Designing a Minibinder Against CaiE

The target is the carnitine operon protein CaiE from Burkholderiales, possibly a single domain of it. The binding site is a surface made mostly of loops, and the binder is a helical protein of 78 residues.

Target sequence: MTCYELSGKRPCIDASSFVHESAVLIGDVHIGPGCYIGPCASLRGDFGRIEVGAGSNIQDCCVLHVAHGEFCRLEINSHIGHGAIVHGAHIGRDAMIGMNAVVMDGVEVGDTAIVGACAFLAGGATYSARHARNWSACARRTRAHAE

Starting binder sequence: GEFRAGLEFSDRQALPALRRQFRLLLEELRGFSEEEVEEEGDRFFAEMAQFFNLPEGLEQFEREARRYRRELRELARQ

At the start, the binder's first helix runs past target residues Tyr36, Asn57 and Asp94, and its second past Met96, Ile114 and Trp135. Each trial mutates the baseline, the best binder so far. All structures and outcomes here are computed, not measured.

Trial 1. Introduced into the binder, E2N, Q13K, Q21E and E40L give a predicted affinity that is severely compromised. No reliable pose emerges. In the baseline, Gln13 hydrogen-bonds to target Asn57 and the backbone of Gly34 and Gly55, Gln21 bonds to the backbone of target Asp94 and Thr112, and Glu40 pairs with target Arg133. Glutamate cannot donate hydrogen bonds as glutamine does, a plausible cost at position 21, but no mutation is tested alone.

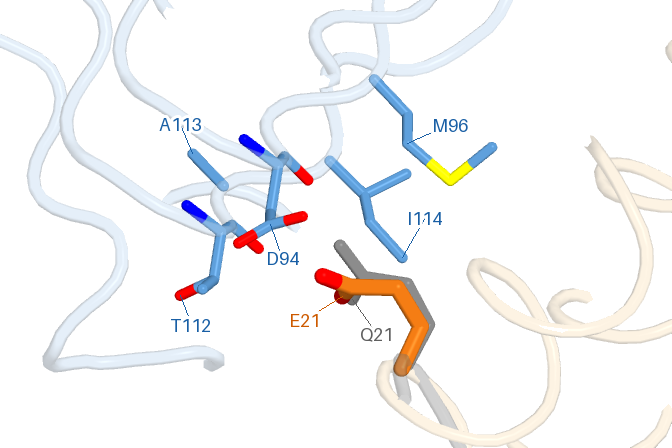
Q21E laid onto the earlier pose near target Asp94, Met96, Thr112 and Ile114, with the old side chain gray, the new one orange and target residues blue. These views use one predicted model apiece and draw its polar contacts as dashes; the discussion ignores those that don't recur across predictions.

Trial 2. E47F and M48L render the binder more potent at binding the target, as predicted. On the second helix, Glu47 lies against target Gly116 and Ala117, bonding to the latter's backbone. Phe47 instead packs on target Met96, Gly98, Ile114 and Trp135, while Leu48 retains methionine's contact with Met96. Covering this nonpolar patch with a ring probably helps, though the pair shares the credit. Both mutations enter the baseline.

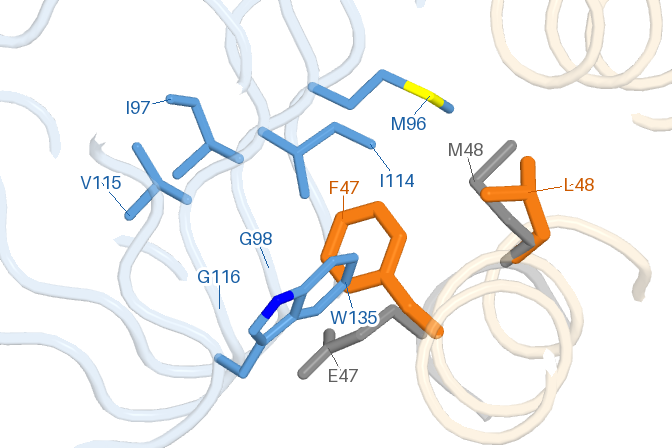
E47F and M48L beside target Met96, Gly98, Ile114 and Trp135.

Trial 3. For Q21M, L25V, F51S and N53Q, predicted affinity is greatly diminished versus the baseline. The variant has no dependable pose. Methionine cannot make the hydrogen bonds of binder Gln21, and serine is too small to replace Phe51 against target Gln59, His79, Ile80, Gly81 and Met96. Either loss could explain the result.

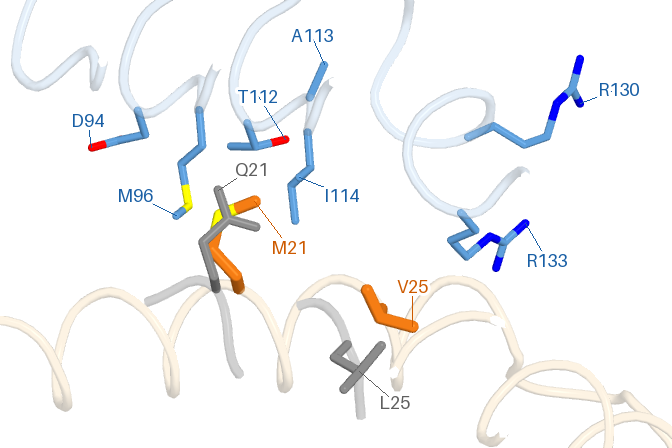
Q21M and L25V near target Asp94, Met96, Thr112, Ile114 and Arg130.

Trial 4. The binder is altered by E2A, P16N and L25F, and its modelled grip on the target is thereby tightened. Position 2 grazes target Phe18 before and after, position 16 has no steady contact, and position 25 trades a faint touch on target Arg130 for one on Ala132. These contacts explain little, although removing a proline may steady the first helix. All three mutations are carried forward.

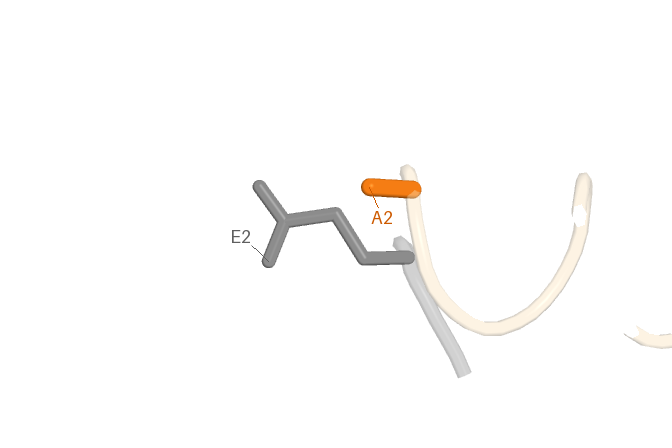
E2A, with no target residue close enough to be drawn.

Trial 5. Introduced together, S10E, F25M and R43K give a computed affinity that is badly compromised. Binder Ser10 packs on target Tyr36 and hydrogen-bonds to Asn57 and Gln59. Glu10 bonds to Tyr36 and Gln59 but no longer to Asn57, and binder Asn53 loses its own bond to Gln59. A larger, charged residue may crowd this polar cluster. Met25 makes no steady contact, while Lys43 still rests on target Trp135.

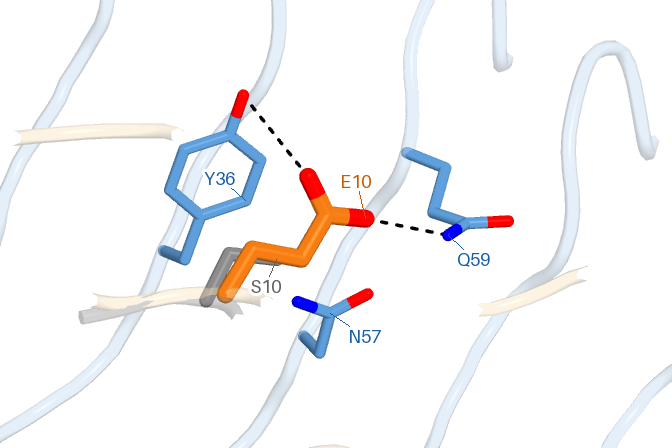
S10E beside target Tyr36, Asn57 and Gln59.

Trial 6. L15M and A49G render the binder neither more nor less potent in the prediction. Neither position, old or new, has a steady contact with the target, which fits the lack of effect. The baseline stands.

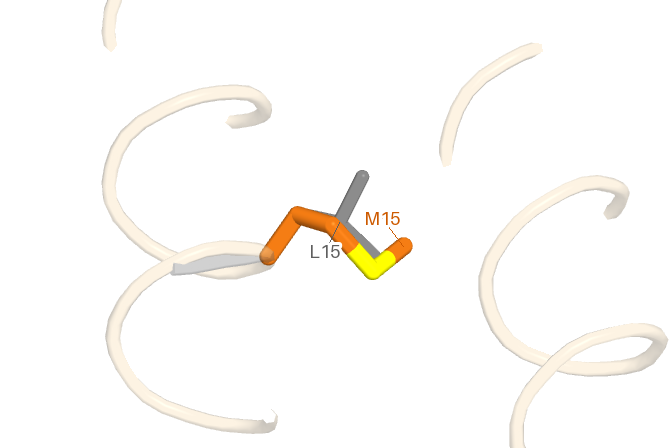
L15M, with no target residue near enough to appear.

Trial 7. With S10N, A14R and R20L, expected affinity falls far below the baseline. Asn10 gives up packing on target Tyr36 and bonds to the backbone of Gly34, Gly55 and Ser56, while Arg14 gains a hydrogen bond to target His79. Leu20 packs on target Thr112 but cannot keep arginine's salt bridge with Asp94, and binder Gln21 also loses its bond to Asp94. The new hydrogen bonds apparently do not repay what is disrupted.

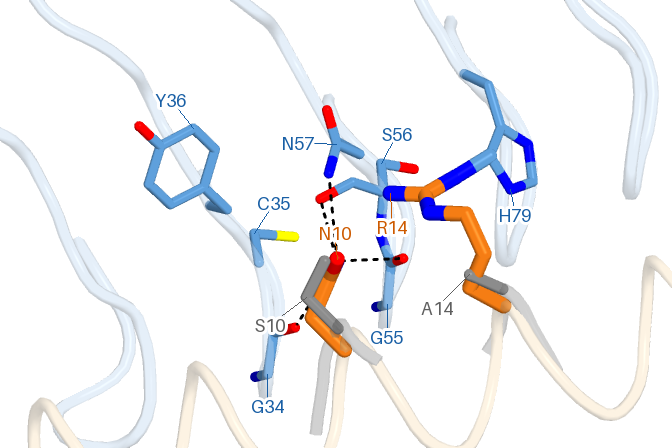
S10N and A14R near target Gly34, Gly55, Ser56, Asn57 and His79, with the old binder laid onto the new pose.

Trial 8. The binder is altered by F25L, E28K and E40N. Its predicted grip is thereby greatly loosened, and no trustworthy pose remains. Baseline Glu28 packs on target His131, while Phe25 and Glu40 only brush the nearby stretch. That stretch carries target Arg130 and Arr133's positive charge, so removing acids and adding lysine may create repulsion.

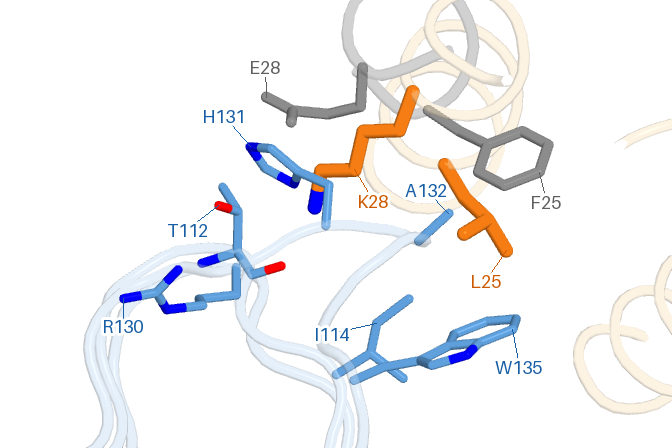
E28K and F25L laid onto the earlier pose near target Arg130, His131, Ala132 and Trp135.

Trial 9. Introduced into the binder, F9L, F32M, E40T and F47I give a predicted affinity that is conserved. Ile47 keeps target Ile114 from the patch that phenylalanine covers. Leu9 only grazes target Gly34 and Tyr36, and Met32 leaves target Arg133. In exchange, Thr40 packs on target Trp135 and binder Leu7 on Tyr36. A smaller hydrophobic residue seems acceptable at position 47, at least in this company. The baseline is unchanged.

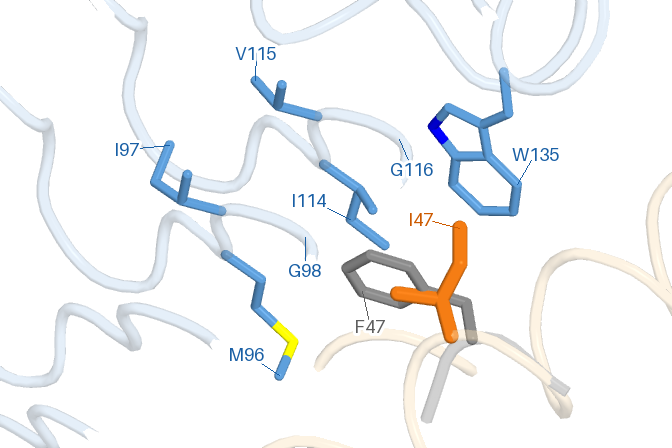
F47I beside target Met96, Gly98, Ile114 and Trp135.

Trial 10. F25L and Q50S leave the binder about as potent as before in the model. Ser50 loses glutamine's contacts with target Gly98 and Met99 but keeps the bond from its own backbone to target His82, which needs no particular side chain. Leu25 has no steady contact, and its tolerance here points toward E28K or E40N in trial 8. Neither mutation is kept.

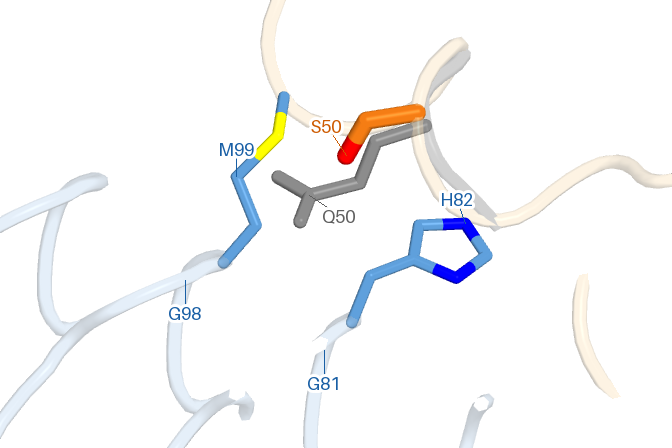
Q50S near target His82, Gly98 and Met99.

Trial 11. For F3L, F9L, N53Q and E64L, computed affinity is improved over the baseline. Leu3 and Leu9 touch the target more lightly than the phenylalanines, which pack on target His20 and Pro39 and on Gly34 and Tyr36, respectively. Binder Leu7 now packs on Tyr36, as in trial 9, suggesting that F9L makes room for it. Loop residue Gln53 and Ser10 of the binder lack the earlier bonds to target Gln59, and Leu64, on the third helix, has no steady contact. The contacts do not clearly explain the gain. All four mutations join the baseline.

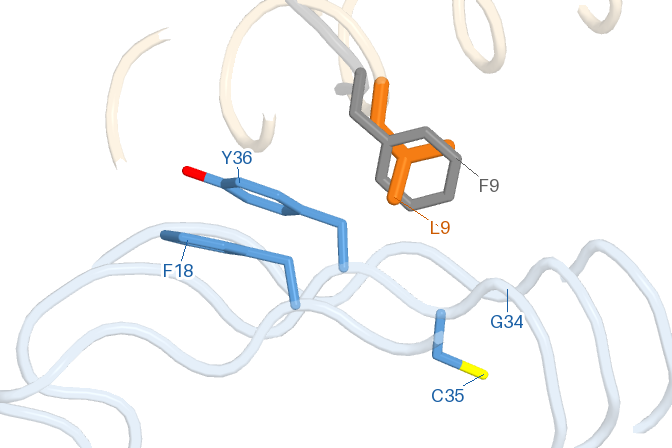
F9L beside target Phe18, Gly34, Cys35 and Tyr36.

Trial 12. The binder is altered by Q13R, R20Q, E39D and F47H, and its expected grip is much loosened. Arg13 merely packs on target Gly55, without glutamine's hydrogen bonds. Gln20 still touches target Asp94 but lacks the charge for a salt bridge. The more polar His47 retains target Trp135 and meets Gly116, leaving Met96, Gly98 and Ile114. Position 39 has no steady contact, so the other changes are likelier causes.

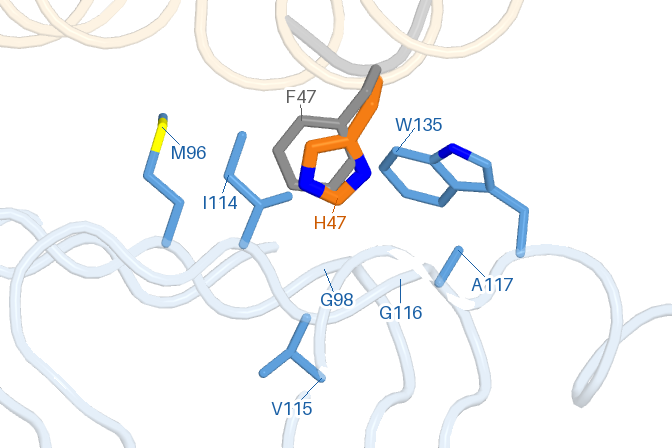
F47H near target Met96, Ile114, Gly116 and Trp135.

Trial 13. Introduced as a pair, R19E and R43Q give a modelled affinity that is heavily compromised. This is hard to explain locally, since position 19 has no steady contact and Arg43 gives up only a light touch on target Trp135. Elsewhere, binder Phe47, Gln50 and Phe51 lose contacts with target Met96, His82 and Gln59, respectively. The shift in charge may unsettle the binder or its pose.

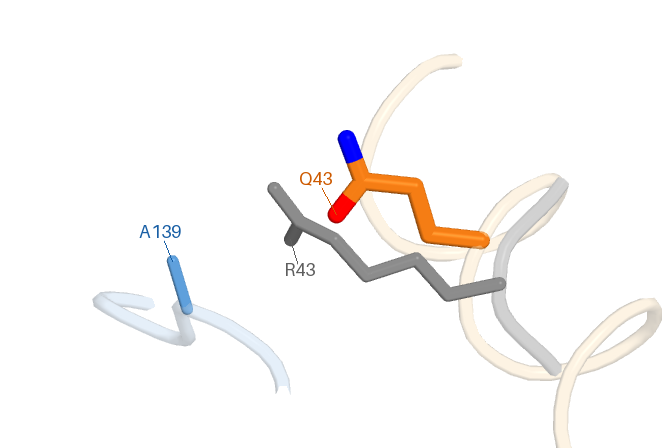
R43Q near target Ala139, with the old binder laid onto the new pose.

Trial 14. R43Q, A49G and Q50S render the binder neither more nor less potent, by prediction. Gln43 packs on target Trp135, Gly49 stays clear of the target, and Ser50 only skims target Gln59, His82 and Met99. Glutamine again appears dispensable at position 50. Because R43Q is tolerated here, R19E or the pairing is the likelier problem in trial 13. The baseline holds.

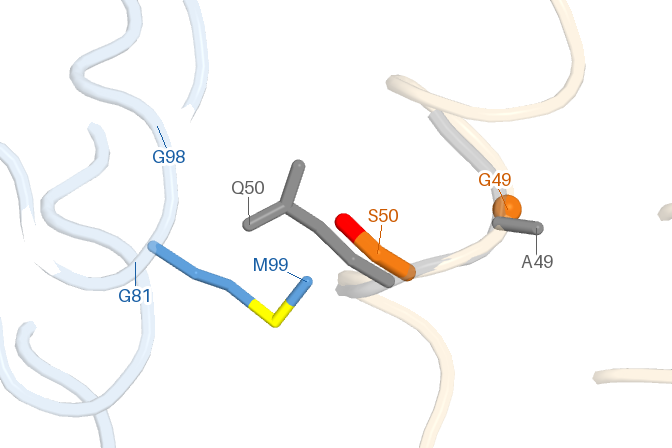
Q50S and A49G near target Gly81, Gly98 and Met99.

Trial 15. For S10T, D42E, R43H and F44I, predicted affinity is sharply diminished versus the baseline. His43 and Ile44 both pack on target Trp135, and position 42 remains without steady contact. Thr10 keeps target Tyr36 but loses serine's hydrogen bond to Asn57. Every larger residue tried at position 10 accompanies a large predicted loss, which suggests limited room, though none is tested alone.

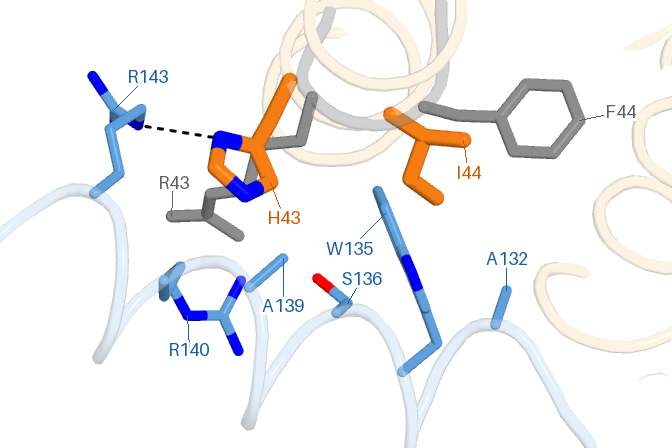
R43H and F44I near target Trp135 and Ala139, with the old binder laid onto the new pose.

Trial 16. The binder is altered by E28W, R43Q, Q50I and F51Y. Its computed grip is thereby loosened considerably. Tyr51 keeps target Gly81 and Met96 and reaches Gly98, but leaves Gln59 and His79, perhaps because its hydroxyl fits poorly. Ile50 loses the bonds to target His82 and Met99, and binder Ala17 and Leu48 come away from Met96. New contacts from Trp28 to target Arg133 and Gln43 to target Arg140 evidently do not compensate.

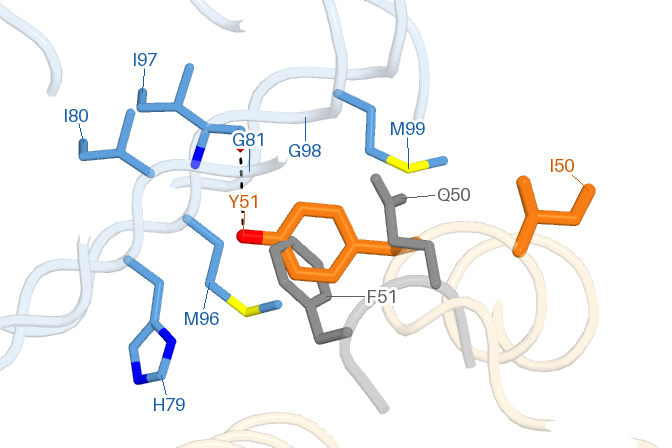
F51Y and Q50I near target His79, Gly81, Met96 and Met99, with the old binder laid onto the new pose.

Trial 17. Introduced into the binder, L3E, E28D, F47E and Q53I give a predicted affinity that is compromised. Glu3 gains a hydrogen bond to target His20, while Asp28 and Ile53 make only glancing contacts. Glu47 returns to target Gly116 and Ala117 and touches Trp135, but abandons Met96, Gly98 and Ile114. This mirrors trial 2 and supports a preference for a nonpolar residue here.

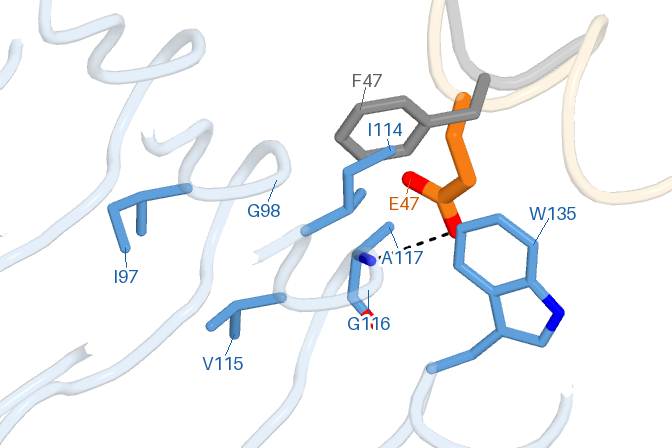
F47E near target Ile114, Gly116, Ala117 and Trp135.

The best design is that of trial 11, carrying E2A, F3L, F9L, P16N, L25F, E47F, M48L, N53Q and E64L. Its modelled interface is confident, and it is predicted to bind far better than the start.

Final binder sequence: GALRAGLELSDRQALNALRRQFRLFLEELRGFSEEEVEEEGDRFFAFLAQFFQLPEGLEQFERLARRYRRELRELARQ

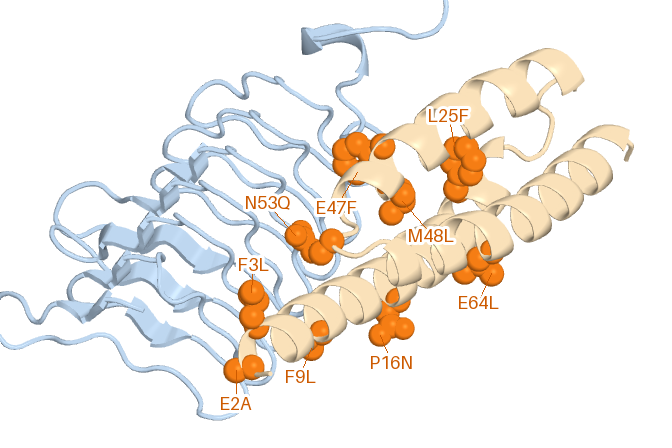
The final complex, with the target pale blue, the binder pale orange and side chains that differ from the start shown as orange spheres.

The predictions favor a binder that combines polar anchors with nonpolar cover around target Met96, although grouped mutations leave individual roles inferred. On the binder's first helix, they favor a small serine at 10 for target Tyr36 and Asn57, glutamines at 13 and 21 to bond to the target's loop backbone, and arginine at 20 to pair with target Asp94. Binder Leu7, Ala17 and Leu24 add packing. On the second helix, they favor a hydrophobic residue at 47 over target Ile114, leucine at 48 against Met96, and phenylalanine at 51 against His79, Gly81 and Met96. Binder positions 15, 49 and 50 accept some change. The predictions argue against enlarging position 10, replacing the polar anchors, making 47 or 51 more polar, and reversing the charge at 19 or 28.